Designing a helical minibinder against a TetR/AcrR family regulator

A tyrosine stands out on one helical face of the TetR/AcrR family transcriptional regulator from Schaedlerella, surrounded by nonpolar side chains and bordered by charged ones. This face was the target for a 65-residue minibinder with three helices. All structures and outcomes here were computed, and none was checked by experiment.

Target sequence: MAGVGRTSFYRNYKEKEDIVKAYVERLFQDWVNKYKETPDLPAREVVWIVFSHFEAHRDFYTLLNERGLVYLLKDIILNLCGFNPEQEMRAAYSSAYVAFFLYGWIEVWFRRGMKDTAEELIAYLPQ

Starting binder sequence: MSEEERDAEYEEEELARFLIELLEDFPDDEAFKIVKKIIEGFEEGDDEEFYEELKELAEELIEKQ

Backbone model:
């Protein structure tokens, strides 16, 4: 069919986003499994785990940041914190509170050029 | 939406699902090759060469399994 046969896979951001998210989720799973046995993690430990993960995969996250794709991490962080919109109200807003605190720090960190260390970040948080 | 556009979108969805399943089975460095190509070309429109290169890379990785 003349003039109609474009391949929209490379123009369909949804499919491209899903592939990148799947890879990121895999990287997080490998990292988080090392710390999975600690229940009720305090904010300091959550920040340490997440930012140490970013440092362990710095080349990948630098690429993600350079291409303006950090926004893809939001849903991953929500899932990591256990957010589900079908939860009871208290559980939904509690998990979202943690997730959006974390994602807010992630956005700032990337906008600051990934230069702040996990050690520096946890110094602002109580044990 | 024409039947041809619908068929093309279906094929693209299948390719995306296929790649996601493959990424779960690949070593990290091999999976990164696919993901890096997608990220580097994220803003590009339809490019038959890019699409074919991505399929060829996936096929090569499958053959290594």
């Amino acid at each position: 069919m003349a003039g109609v046969g474009r391949t929209s896979f490379y123009r369909n951001y949804k499919e491209k986003e899903d592939i990148v998210k799947a890879y990121v989720e895999r990287l997080f799973q490998d990292w988080v499994n090392k710390y999975k046995e600690t229940p009720d993690l305090p904010a300091r430990e959550v920040v340490w785990i997440v930012f140490s993960h970013f440092e362990a995969h710095r080349d990948f996250y630098t690429l993600l940041n350079e291409r303006g794709l950090v926004y893809l991490l939001k849903d991953i962080i929500l899932n990591l914190c256990g957010f589900n919109p079908e939860q009871e109200m208290r559980a939904a807003y509690s998990s979202a509170y943690v997730a959006f605190f974390l994602y807010g720090w992630i956005e700032v960190w990337f906008r600051r050029g990934m230069k702040d260390t996990a050690e520096e970040l946890i110094a602002y948080l109580p044990q | 939406m024409s039947e041809e556009e619908r068929d093309a979108e279906y094929e693209e969805e299948e390719l995306a699902r296929f790649l996601i399943e493959l990424l779960e089975d690949f070593p990290d460095d091999e999976a990164f090759k696919i993901v890096k190509k997608i990220i580097e070309g994220f803003e590009e429109g339809d490019d038959e060469e890019f699409y074919e290169e991505l399929k060829e890379l996936a096929e090569e990785l499958i053959e290594k399994q």

The tyrosine was target Y23, which formed a nonpolar patch with I19, V20, F60, L63 and L69. The binder's second helix covered this patch using F32, V35, I39 and F42, while its first helix ran past target E15, I19 and A22 toward R26. Every substitution below refers to the binder, and each design was built on and compared with the best one so far, called the baseline.

The first design, E12→D/L19→I/L23→F, changed the first helix, and predicted affinity fell. E12 had hydrogen-bonded to target S8 and the backbone of F9, whereas the shorter aspartate only rested against target E15, another acid. Position 19 still touched target I19, and the new phenylalanine added packing on target I19, A22 and Y23. The lost hydrogen bonds may have outweighed that packing, but the three effects could not be separated.

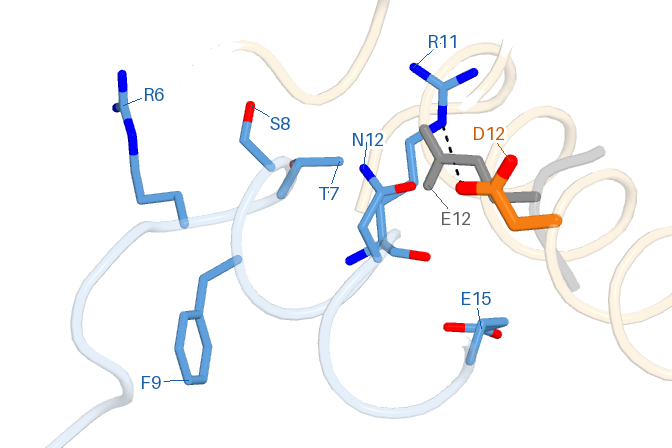
E12→D near target S8, F9 and E15, with the old side chain in gray, the new one in orange and target residues in blue. In every panel, a dashed line is a polar contact in that particular model; only those that persist from model to model count as bonds in the text.

Predicted binding was weaker with I39→V, in the middle of the second helix. Isoleucine had reached target V20, F60, L63, R67 and L69. Valine, one carbon smaller, traded F60 for L64. Binder V35 picked up F60, but binder F32 lost target L63 and binder E40 stopped packing on target R67. The larger side chain probably filled this nonpolar hollow better.

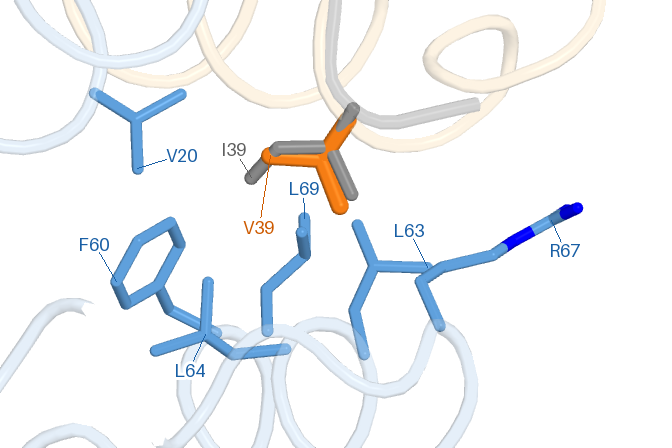
I39→V among target V20, F60, L63, L64, R67 and L69.

F32→P/D47→F/E48→L was computed to be strongly unfavorable, and no reliable binding arrangement emerged. F32 had lain against target Y23, F60 and L63, while D47 and E48, where a loop entered the third helix, had no lasting target contact. Proline removed an aromatic ring and could have distorted the second helix, though replacing two acids with greasy residues may also have contributed.

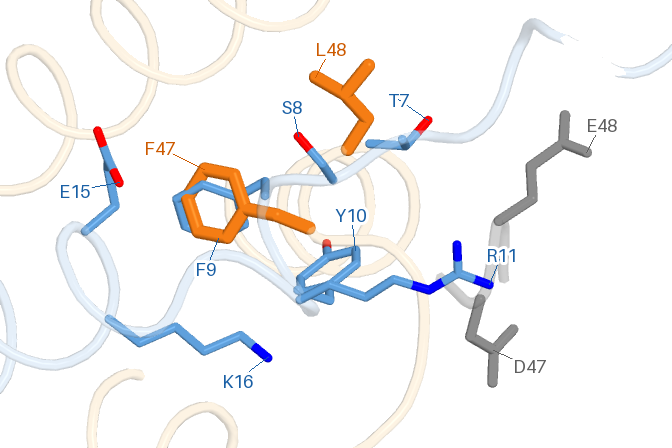
D47→F/E48→L laid onto the earlier pose, near target F9, Y10, R11 and K16.

Y10→E, in the first helix, was predicted to diminish binding. Neither side chain touched the target consistently, and the only difference was that binder E9 gained packing on target R11. The contacts did not explain the loss.

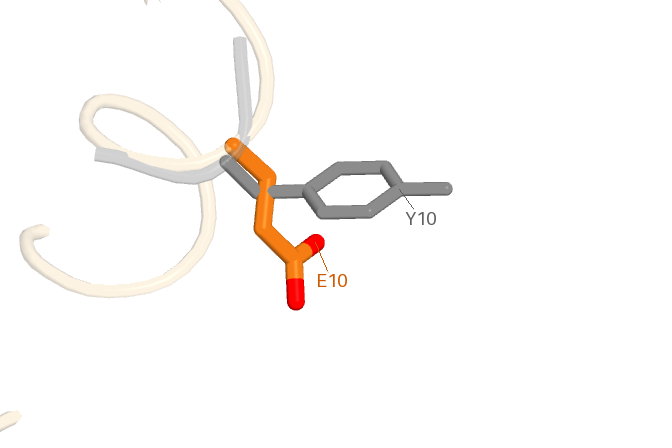
Y10→E with the old binder laid onto the new pose and no target residue close enough to draw.

With F42→W, near the end of the second helix, predicted affinity hardly moved. Tryptophan kept the phenylalanine's packing on target Y13, K16, E17 and L69 and its backbone hydrogen bond to K16. The larger ring also reached target V20, but binder V35 lost that same contact. The site appeared to accept either aromatic residue.

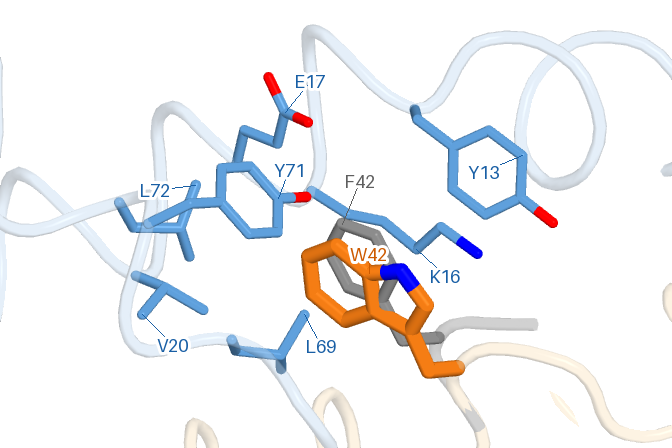
F42→W beside target Y13, K16, E17, V20 and L69.

L23→R, toward the end of the first helix, was predicted to be harmful. Leucine had made a backbone hydrogen bond to target R26. Arginine instead touched target A22 and formed a salt bridge with target E25, and the binder shifted, passing the R26 bond to binder L22. Binder D47 gained a salt bridge to target K16, but binder A16 and I20 lost their packing on target E15 and D18, respectively. The new charge pairs apparently did not make up for the displaced helix.

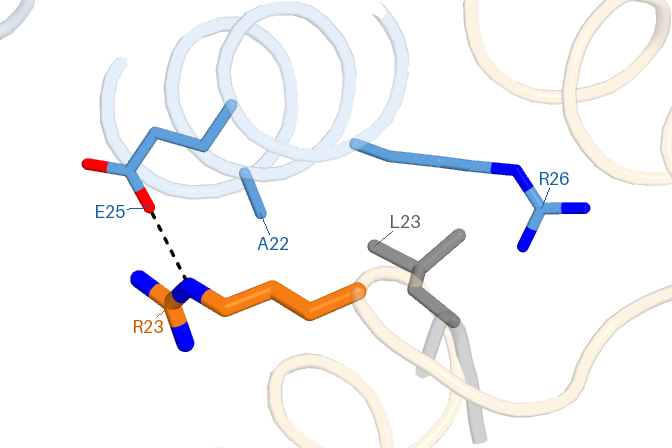
L23→R near target A22, E25 and R26, with the old binder laid onto the new pose.

V35→I/G45→E/Y51→F left predicted binding about the same. In the second helix, position 35 went from touching target V20 and Y23 to touching I19, Y23 and F60, while binder F32 lost Y23 and binder I39 lost V20. Loop position 45 only grazed the target with either residue. In the third helix, position 51 moved from target F9 and Y10 to K16, which also gained a salt bridge with binder D47. Contacts were rearranged with no evident net benefit.

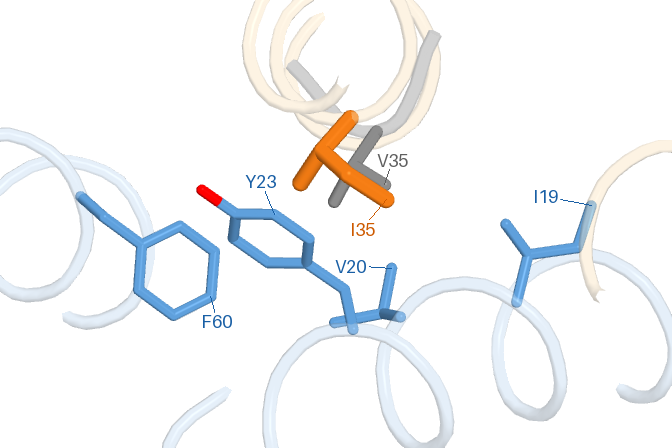
V35→I facing target I19, V20, Y23 and F60.

Predicted affinity fell sharply with L19→R/F32→W/E40→Q, which yielded no dependable model of the complex. L19 had packed on target I19, F32 on the patch around target Y23, and E40 against target R67. A charge on a nonpolar contact, an oversized ring or the loss of an acid beside arginine could each have been responsible.

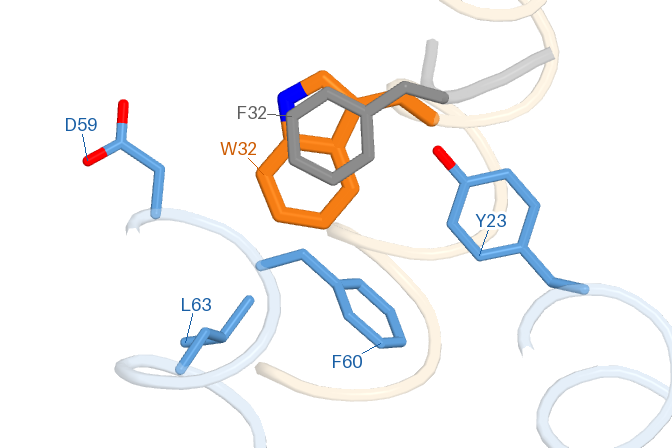
F32→W near target Y23, D59, F60 and L63.

A8→R/I20→D/E24→Y, all in the first helix, was computed to be highly unfavorable, and the binder could not be placed with confidence. A8 had made no regular contact and E24 had only brushed target R26, but I20 had packed on target D18, I19 and A22. Aspartate there was the likeliest culprit, since it replaced a nonpolar contact with a negative charge next to another, though it was never tried alone.

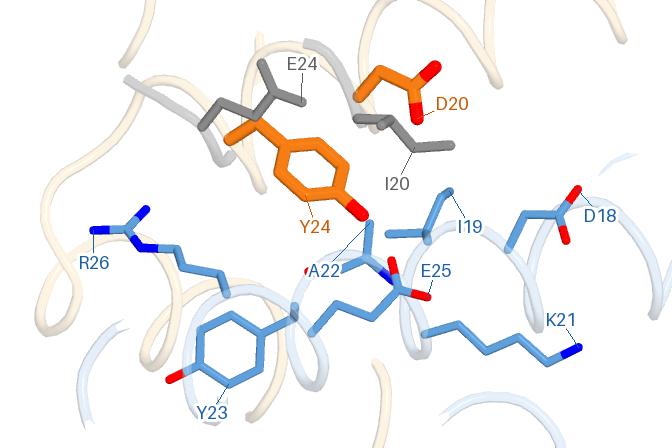
I20→D/E24→Y laid onto the earlier pose, near target D18, I19, A22 and R26.

R17→K/D28→P/F42→W was predicted to boost binding and became the baseline. Position 17, in the first helix, had no stable target contact before or after. D28, at the start of the second helix, had formed a salt bridge with target R26 but sat close to the like charge of target D30. Proline removed both interactions and packed on target R26 and L27, with a backbone hydrogen bond to Y23. W42 again took over target V20 from binder V35, and binder I39 gained a backbone hydrogen bond to target R67. Since F42→W alone had been neutral, the proline was a plausible source of the gain, especially as a helix's first turn accommodates it well. No design isolated it, however.

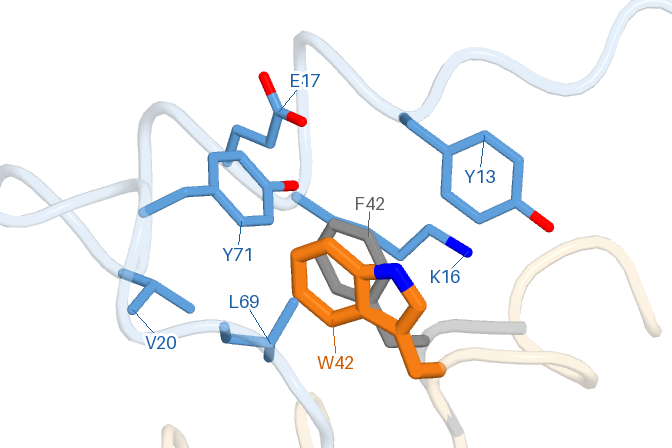
F42→W against target Y13, K16, E17, V20, L69 and Y71.

On this new baseline, predicted affinity rose with L23→V, which was carried forward. Valine kept the backbone hydrogen bond to target R26 and added packing on target A22 and Y23. Binder E24 also gained a backbone hydrogen bond to R26, while binder A16 lost contact with target I19. A compact nonpolar residue may have let the helix settle closer, which would fit the poorer predictions for arginine and for the design containing phenylalanine.

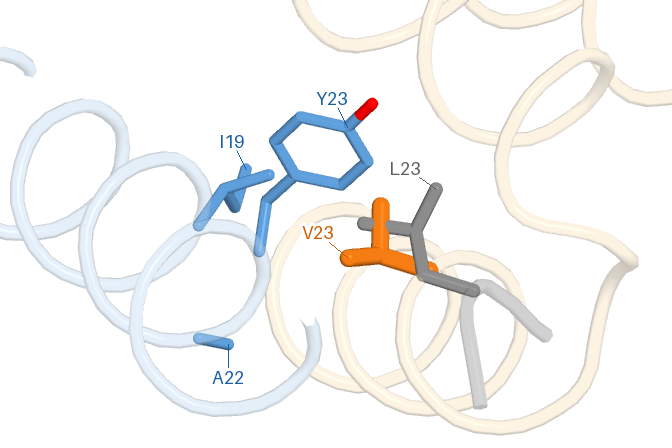
L23→V beside target I19, A22 and Y23.

D7→E/E24→S/P27→N was predicted to be harmless but no help. Position 7, early in the first helix, still lacked a steady contact, and loop position 27 still just skimmed target R26. Serine preserved the backbone hydrogen bond from position 24 to R26, while binder V23 lost its own bond to R26 and gained packing on target I19.

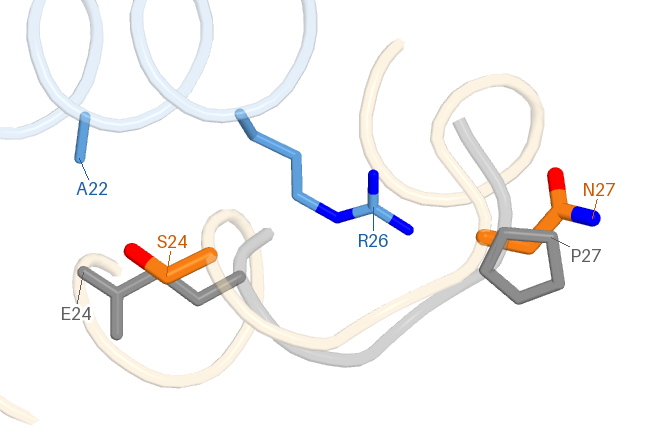
E24→S/P27→N near target A22 and R26.

E24→S alone also made no real difference to predicted binding. The hydrogen bond to target R26 persisted, and binder V23 again reached target I19. Because that bond used the backbone, the glutamate's charge seemed dispensable despite the nearby arginine.

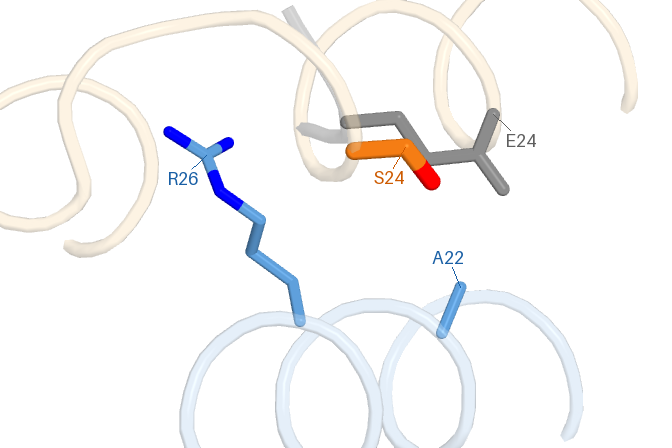
E24→S next to target A22 and R26.

Predicted affinity held steady with V35→I alone. Valine already touched target Y23 and F60, and isoleucine added target I19. There was evidently room for another carbon, but an extra contact did not guarantee a better prediction.

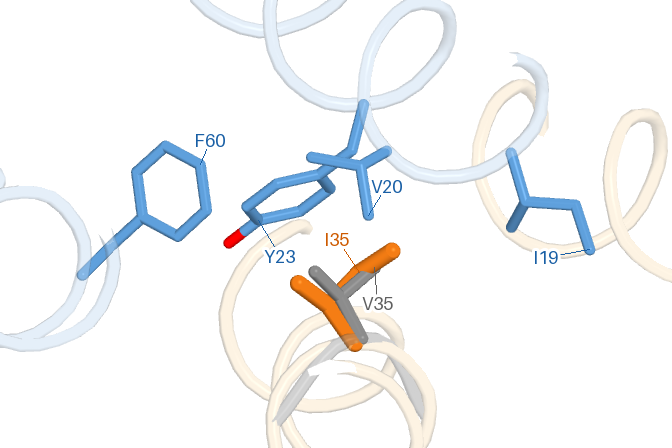
V35→I among target I19, V20, Y23 and F60.

M1→Y was computed to be neutral. Neither residue at the binder's N-terminus held a contact with the target, so the aromatic ring presumably had nothing to pack against.

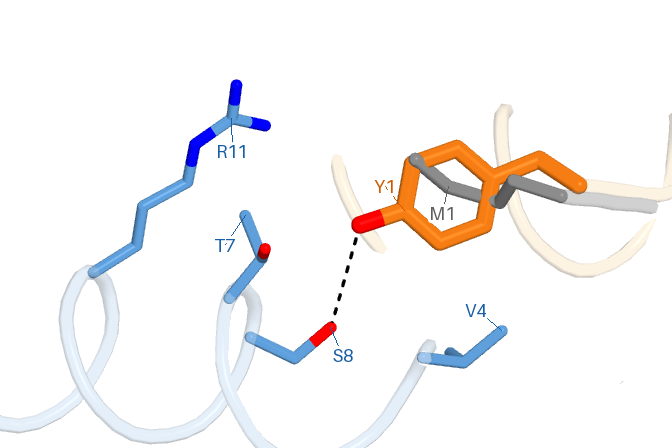
M1→Y with target V4, T7, S8 and R11.

For A16→S/V35→I/E40→L, predicted binding was essentially unchanged. Serine in the first helix touched target E15 as alanine had. In the second helix, I35 added target I19 and V20, while binder I39 lost V20. Leucine at position 40 kept the backbone hydrogen bond to target R67 and added packing on target L63, suggesting that an acid was not essential there.

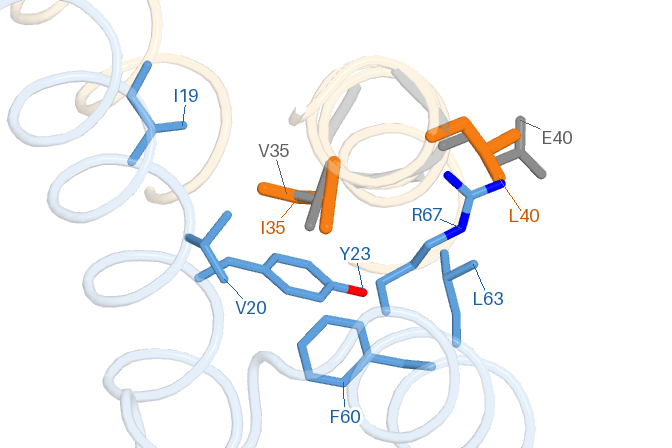
V35→I/E40→L against target I19, V20, Y23, F60, L63 and R67.

Y51→F, in the third helix, neither raised nor lowered predicted affinity appreciably. In this baseline the tyrosine only grazed target E15, and phenylalanine made no persistent contact, so the hydroxyl group appeared to contribute little.

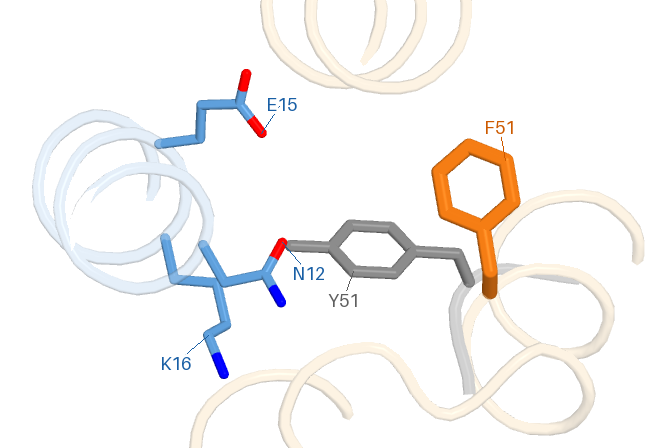
Y51→F near target N12, E15 and K16.

The best design overall therefore carried R17→K/L23→V/D28→P/F42→W. Its predicted binding was far stronger than that of the starting binder, and its interface was modelled with confidence.

Final binder sequence: MSEEERDAEYEEEELAKFLIELVEDFPPDEAFKIVKKIIEGWEEGDDEEFYEELKELAEELIEKQ

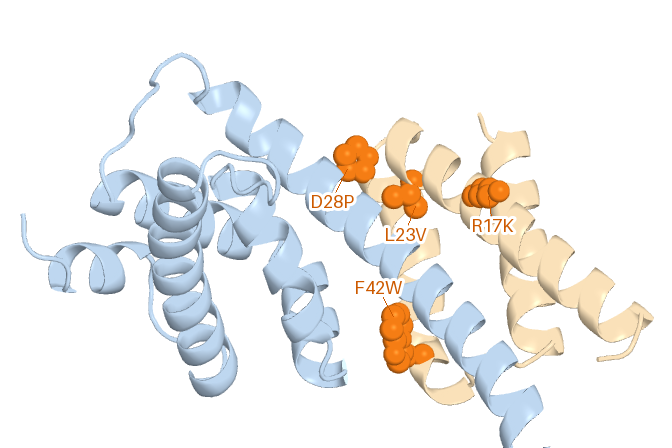
The final complex, with the target in pale blue, the binder in pale orange and the side chains that differ from the start as orange spheres.

For this target, the predictions favored a nonpolar second helix covering the patch around target Y23 and F60. That meant phenylalanine at binder position 32, valine or isoleucine at 35, isoleucine rather than valine at 39, and either phenylalanine or tryptophan at 42, between target K16 and L69. On the first helix, they favored keeping L19 and I20 against target I19, with a compact valine at 23 against target A22 and Y23. Proline at 28, beside target R26 and L27, belonged to the preferred combination. Hydrogen bonds to target K16, R26 and R67 used the backbone, and positions 24 and 40 tolerated uncharged side chains.

The predictions argued against arginine at binder position 23, a smaller residue at 39 and, for unclear reasons, glutamate at 10. Charges at 19 or 20 and proline or tryptophan at 32 also looked best avoided, although these appeared only alongside other substitutions.